Swapping residues in a nanobody against PilT

The target is the twitching motility protein PilT, possibly just one domain of it: MVQIIAGRKGKGKTKFLLDKANEAIKNADGSVVYLDKSSKHMYELNNKIRLINVSDYPIDSPEGFIGFISGIISQDRDLESLFLDSFLKVAALEGEDMTSTIDILEKISEKYKIHFILSVSADKEELPESVKKNVIIAL

The starting nanobody, numbered sequentially rather than by an antibody scheme: DVQLVESGGGLVQPGGSLRLSCAASESVISRLIIAWYRQGPGEQRELVAVIISDRLLLYADSVKGRFTISRDNAKNMVYLLMSNLRPEDTAVYYCNRPGLGPWGQGTQVTVSS

Computed backbone of the complex, before any changes:
Amino acid sequence: MVQIIAGRKGKGKTKFLLDKANEAIKNADGSVVYLDKSSKHMYELNNKIRLINVSDYPIDSPEGFIGFISGIISQDRDLESLFLDSFLKVAALEGEDMTSTIDILEKISEKYKIHFILSVSADKEELPESVKKNVIIAL
Amino acid sequence: DVQLVESGGGLVQPGGSLRLSCAASESVISRLIIAWYRQGPGEQRELVAVIISDRLLLYADSVKGRFTISRDNAKNMVYLLMSNLRPEDTAVYYCNRPGLGPWGQGTQVTVSS
Repeated sequence: MVQIIAGRKGKGKTKFLLDKANEAIKNADGSVVYLDKSSKHMYELNNKIRLINVSDYPIDSPEGFIGFISGIISQDRDLESLFLDSFLKVAALEGEDMTSTIDILEKISEKYKIHFILSVSADKEELPESVKKNVIIAL
Repeated sequence: DVQLVESGGGLVQPGGSLRLSCAASESVISRLIIAWYRQGPGEQRELVAVIISDRLLLYADSVKGRFTISRDNAKNMVYLLMSNLRPEDTAVYYCNRPGLGPWGQGTQVTVSS
């Protein structure tokens, strides 16, 4: 399942994402991973959550992002959920069509039983029609 | 700068088979993530299959069990083997690196009796 927290910058998306990650670890049988472009929220996450700072990695494209996600999965057979802060920036999708990348994440989720929760810096109305169904919180 | 060219489309009867080819301009196909998409008349382009690695292949539900994506590193090719074709598989088929670059011309597949 791929779920989206949508809203423009400054609307509190990161707060909801952190809260959902901290809730998810309480009931997790597998591992919980949080991807961020910095480590500034490290102390707001339960210490059992694995924070990955992606700013040090050369993710220059949506293809590169998909490869990076696949690498995390290959190293962690118990991965249960993956929280992505700043999804458009991390996946190199700013100003680009996210539909293909979301479709691929859905197929990864189905095959590996991984729950993806994405923070997307856009109003729900700005999202592609096929992606609007993934929005769980519109801020 | 890697270019991808689709080929192998054609007219086929229902129940038939066809193999599409995606050729890369450089000998790097083993390092690329390649996805097949299709666009039927008046429809939006949809994902059909993805090869992320030799061990990680993804399919749309509508083609699961009928289509097989594969890679031949020696020939620098990705293939889409389509079996048990149906009229609803009629579309222009494209291969691309997910989220990158302009779409190629594609290759037409027509399933008609």

All structures and outcomes here come from a prediction model rather than measurement, so real binding may differ.

1. The first candidate swaps L to I at position 32, L to K at 57, R to I at 97 and L to I at 100. In the starting baseline, binder R97 in CDR3 forms a salt bridge with target E63, and L57 in CDR2 makes a backbone hydrogen bond to target K111. Binder L32 grazes target E63, and L100 grazes S61, P62 and E63. The candidate ranks worse, and the model cannot place it reliably. Losing the charge pair at 97 is a plausible cause, but the swaps are not tested separately.

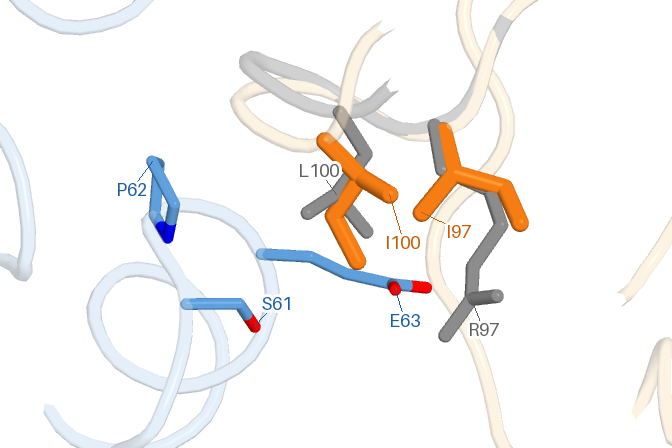
L to I at 100 and R to I at 97, overlaid on the baseline's pose near target S61, P62 and E63, with old side chains gray, new ones orange and target residues blue. In every panel, a dashed line is a polar contact in that particular model; the text follows the consensus of the predictions, so the two can differ.

2. Next is L to M at position 56 in CDR2, where the leucine rests against target Y112. This is computed to be strongly favorable and becomes the baseline. M56 keeps the contact with Y112 and also reaches target S70. Methionine is longer, unbranched and flexible, which probably lets it span both helices while staying nonpolar against the aromatic ring.

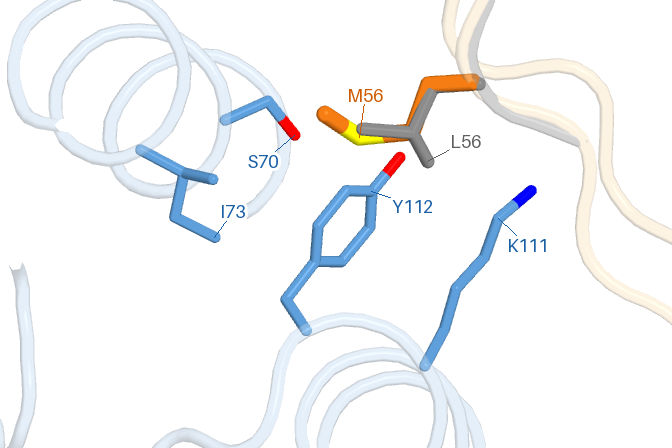
L to M at 56, with target S70, I73, K111 and Y112.

3. This candidate swaps G to R at position 101, a CDR3 site with no consistent target contact. It is superior by the score, so the swap is carried forward. R101 forms a salt bridge with E96 in a target loop. The likely benefit is a long, positive side chain reaching an acidic patch that glycine cannot.

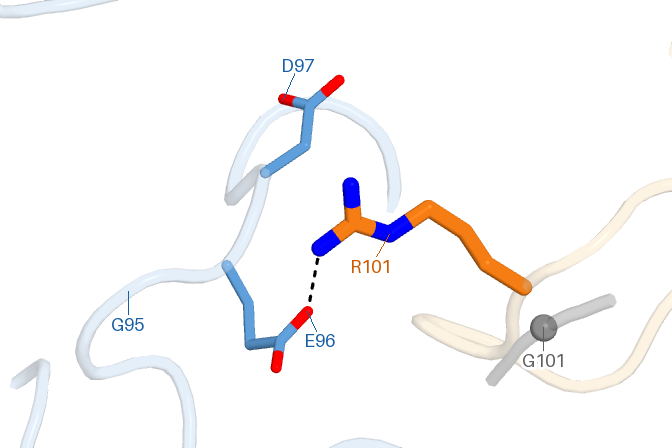
G to R at 101, with target G95, E96 and D97.

4. Here the swap is D to E at position 54 in CDR2, where the aspartate makes no lasting contact with PilT. The ranking is essentially unchanged, and the baseline stays. E54 does not engage the target either, so the same charge on a longer side chain seems to matter little.

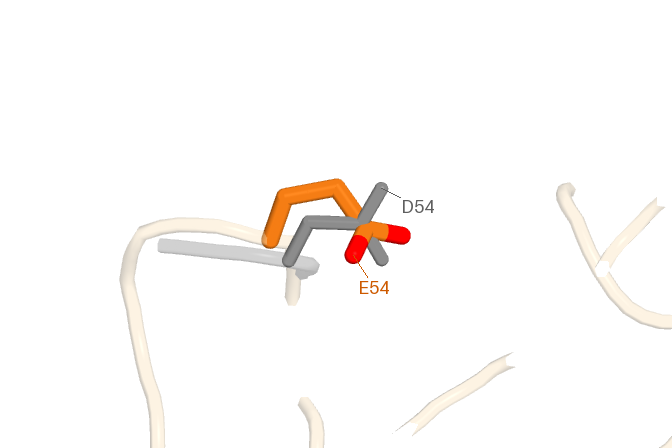
D to E at 54, with no target residue near enough to draw.

5. Now S goes to G at position 30, a CDR1 residue that stays clear of the target. The effect is computed to be about neutral, and the swap is not kept here. G30 also stays clear. Binder M56 picks up a contact with target I73, without an evident benefit.

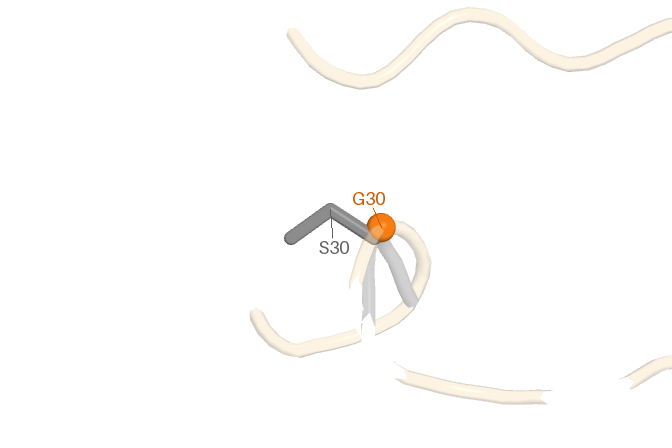
S to G at 30, with no target residue within drawing range.

6. This candidate combines L to D at position 58, Y to M at 59, R to K at 97 and G to A at 99. Binder L58 lies against target K107, I108 and K111, and Y59 brushes K107. Binder R97 pairs with target E63, while G99 skims P62 and S100. The set is expected to hurt badly and is dropped. No dependable binding pose emerges. Aspartate might seem to suit the nearby lysines, but leucine probably covers their hydrocarbon stems along with I108, a poor place for a short, charged group. The other swaps may share the blame.

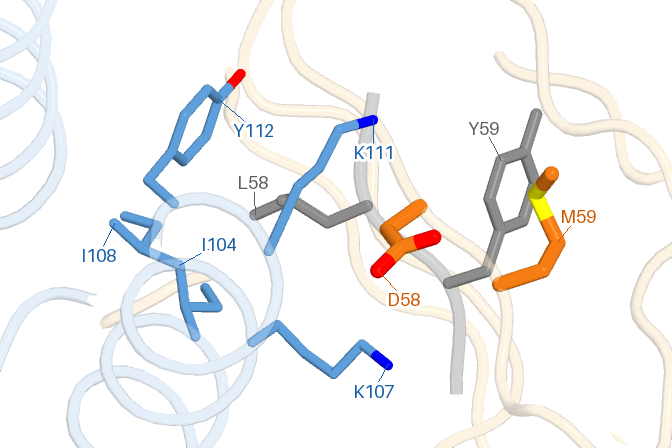
L to D at 58 and Y to M at 59, with target I104, K107, I108, K111 and Y112.

7. The swaps are S to G at position 30, S to T at 53, R to E at 55 and L to R at 100. Of these binder residues, only R55 meets the target, lightly at Y112. The candidate ranks better, and the whole set enters the baseline. E55 still just brushes Y112 and the others make no stable contact, so the contacts do not explain the gain. Since G30 alone is neutral, the other swaps or the combination presumably matter.

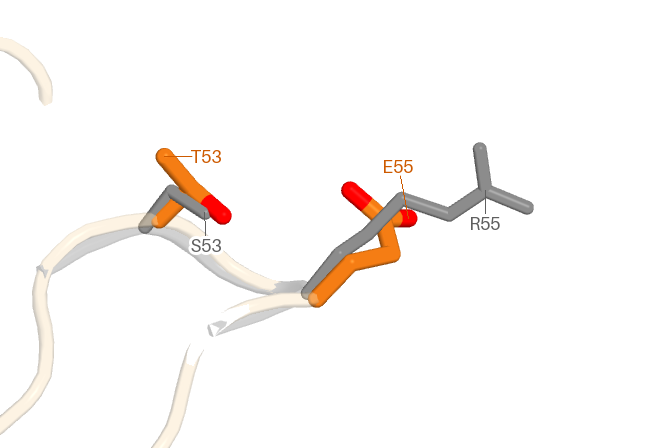
R to E at 55 and S to T at 53, with no target residue close enough to show.

8. Next comes L to Q at position 32 in CDR1, where the leucine only grazes target E63. The result is far inferior by the score and is discarded. Q32 grazes E63 too, and binder R100 gains a salt bridge to it. However, binder I33 loses its backbone hydrogen bond to E63, and binder P98 no longer rests against that glutamate. L32 may hold the loops in shape, a role that an added charge pair apparently cannot replace.

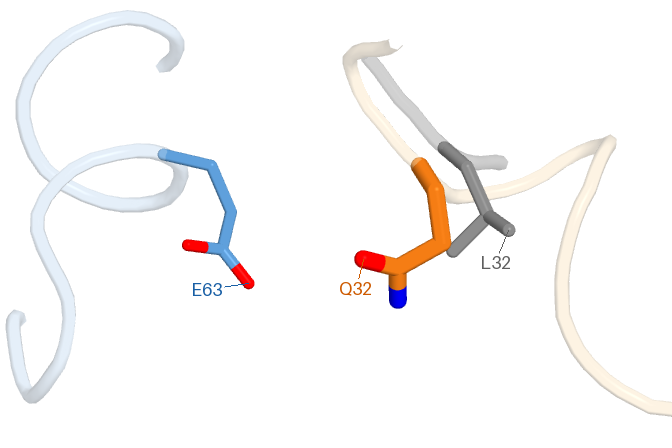
L to Q at 32, with target E63.

9. This candidate swaps R to K at position 31, L to W at 57, L to F at 58 and G to W at 99. Binder R31 and G99 lightly touch target E63 and P62, respectively. Binder L57 hydrogen-bonds through its backbone to target K111, and L58 covers K107, I108 and K111. The combination is computed to be strongly unfavorable, so the baseline stands. K31 and W57 keep the old contacts, and F58 adds target Y112. W99 presses against target P62, E63, I66 and I104 and hydrogen-bonds to T101. Meanwhile, in the binder's framework, Y37 loses target S100, hydrogen bond included, and L47 loses target D103. The added bulk may lever the framework away, though no single swap is isolated.

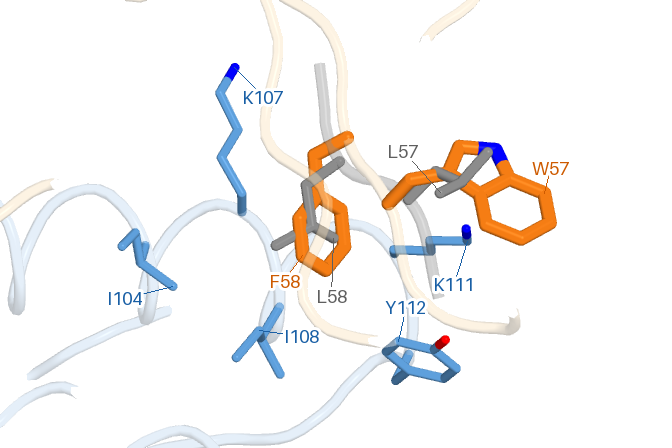
L to F at 58 and L to W at 57, with target I104, K107, I108, K111 and Y112.

10. Here I goes to Q at position 33, I to K at 52, L to V at 58 and R to Y at 101. Binder I33 lies against target E63 and I66, with a backbone hydrogen bond to E63. Binder I52 contacts target I66 and I108, and L58 covers K107, I108 and K111. Binder R101 by now only skims target E96 and D97. The candidate ranks much worse and is set aside, with no trustworthy pose. Putting polar and charged groups against the target's isoleucines is the likeliest problem, although the swaps at 58 and 101 could contribute.

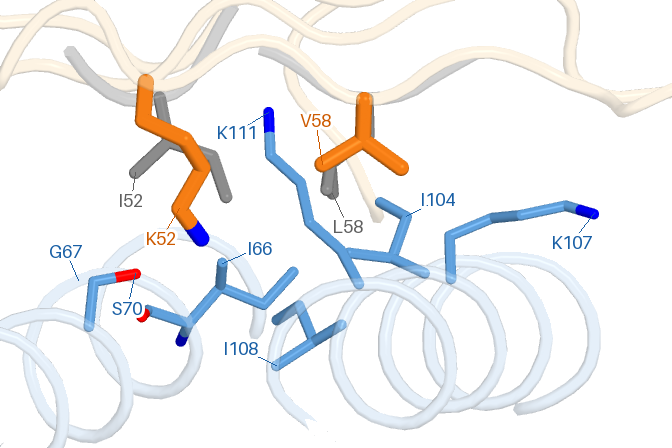
L to V at 58 and I to K at 52, overlaid on the baseline's pose near target I66, I104, K107, I108 and K111.

11. This time the swap is I to R at position 33 alone, replacing the CDR1 side chain that sits against target E63 and I66. It is expected to hurt severely and is not kept. The model finds no convincing placement. Arginine could in principle pair with E63, but the site probably needs a compact, nonpolar group against I66.

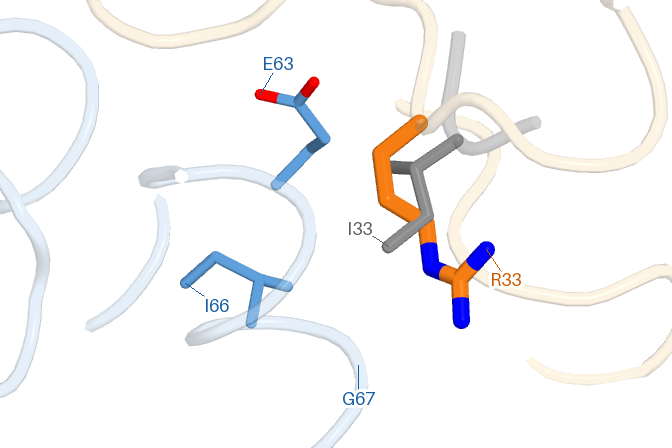
I to R at 33, with target E63, I66 and G67.

12. Another candidate swaps I to N at position 33, again replacing the isoleucine beside target E63 and I66. By the score it is far inferior, and the baseline holds. The pose is again uncertain. Asparagine is small and uncharged, so bulk and charge cannot be the whole problem here. Lost hydrophobic contact would fit the Q, R and N variants alike.

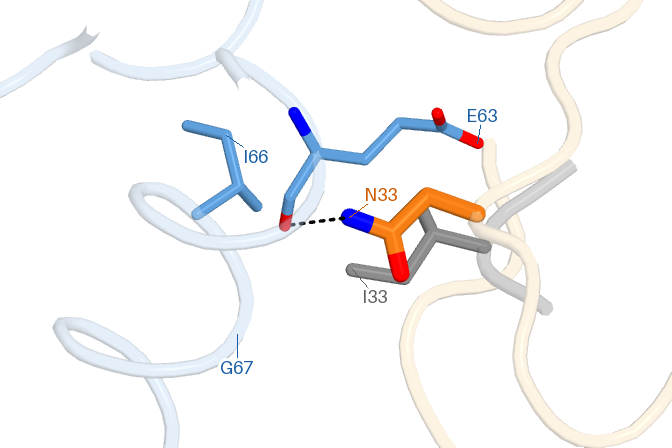
I to N at 33, with target E63, I66 and G67.

13. The swaps are E to K at position 55, M to F at 56, Y to F at 59 and G to D at 99. Binder M56 lies against target S70 and Y112, while E55, Y59 and G99 brush target Y112, K107 and P62, respectively. Together they are computed to be highly unfavorable and are dropped. K55 loses touch with the target, while F56 and F59 keep the old contacts. Binder D99 meets target L93, D97, M98 and S100 and hydrogen-bonds to S100 and T101, but it sits near the like charge of target D97. Binder Y37 no longer nestles against target S100, and binder D61 loses its salt bridge to target K107. Repulsion and crowding at 99 are plausible causes, though the other swaps cannot be excluded.

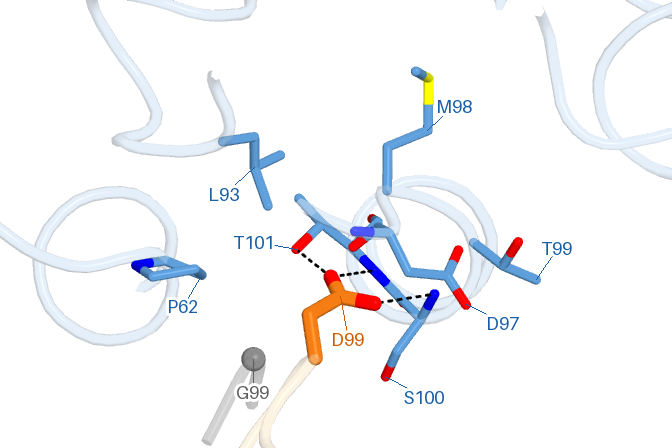
G to D at 99, with target P62, L93, D97, M98, S100 and T101.

14. This candidate takes R to Y at position 31, M to V at 56, R to D at 97 and P to G at 98. Binder R31 grazes target E63, and R97 forms a salt bridge with it. Binder M56 spans target S70 and Y112, and P98 rests against E63, I66 and I104. It ranks far worse, leaving the baseline in place, and yields no credible pose. Aspartate at 97 would repel target E63, valine has less reach than methionine, and glycine gives up proline's rigidity. Any of these could be responsible.

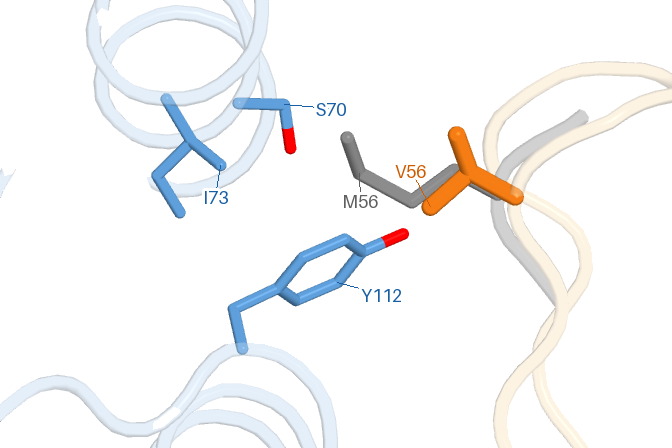
M to V at 56, overlaid on the baseline's pose near target S70, I73 and Y112.

15. Now G goes to L at position 99, where the glycine just skims target P62. The swap is expected to hurt a great deal and is not adopted. L99 contacts target P62, L93 and E96, and binder L47 shifts from target I104 to K107. Binder Y37 loses its snug fit against target S100, and the salt bridge from binder D61 to target K107 disappears. As with W and D here, local contacts grow while framework contacts suffer, suggesting that a side chain at 99 disturbs how the nanobody sits.

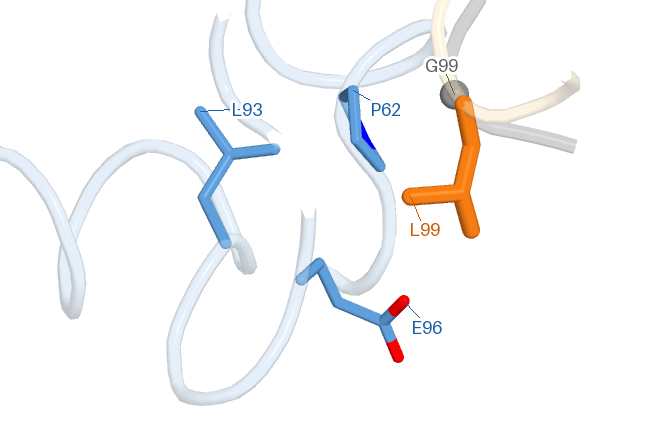
G to L at 99, with target P62, L93 and E96.

16. This candidate swaps P to L at position 98 in CDR3, where the proline rests against target E63, I66 and I104. It is computed to be markedly unfavorable, and the baseline is retained. L98 keeps E63 and I104 but trades I66 for target P62. The backbones of binder L98 and G99 now hydrogen-bond to target S100, while binder D61 loses its salt bridge to target K107. Proline's ring probably both covers I66 and fixes the loop's shape.

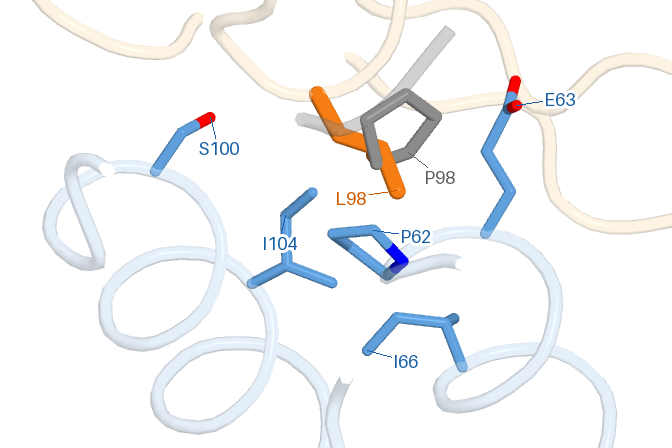
P to L at 98, with target P62, E63, I66, S100 and I104.

The best design overall is candidate 7, which ranks far better than the start and has a confidently predicted interface. It carries G30, T53, E55, M56, R100 and R101.

Its sequence is: DVQLVESGGGLVQPGGSLRLSCAASESVIGRLIIAWYRQGPGEQRELVAVIITDEMLLYADSVKGRFTISRDNAKNMVYLLMSNLRPEDTAVYYCNRPGRRPWGQGTQVTVSS

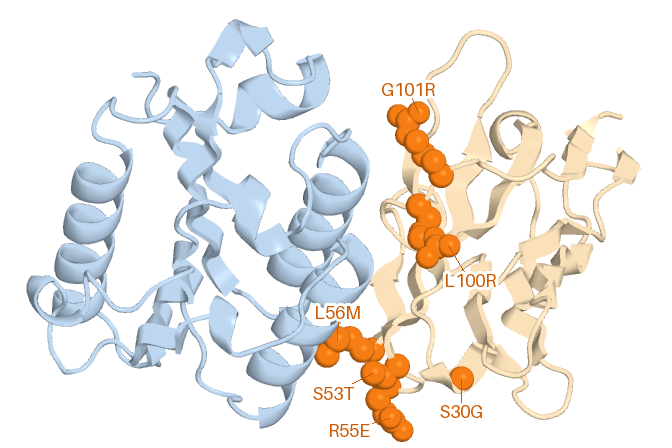
The final complex, with the target pale blue, the binder pale orange and side chains that differ from the start as orange spheres.

The predictions favor a binder that covers target I66, I104 and I108 with compact, nonpolar side chains, here I33, V50, I52, L58 and P98. At binder position 56, they favor a flexible methionine reaching target S70 and Y112. Around this patch, binder R97 pairs with target E63, D61 pairs with target K107, and Y37 hydrogen-bonds to target S100. Binder L47 lies against target D103 and I104, and the backbones of I33 and L57 bond to target E63 and K111. Arginine at binder 101 is also favored, although its salt bridge to target E96 does not persist in the final model.

The predictions disfavor polar replacements for binder I33, glutamine at 32, and leucine at 98 or 99, where proline and glycine appear to suit best. Above all, avoid buying new local contacts at the cost of the framework's hold on target S100, I104 and K107.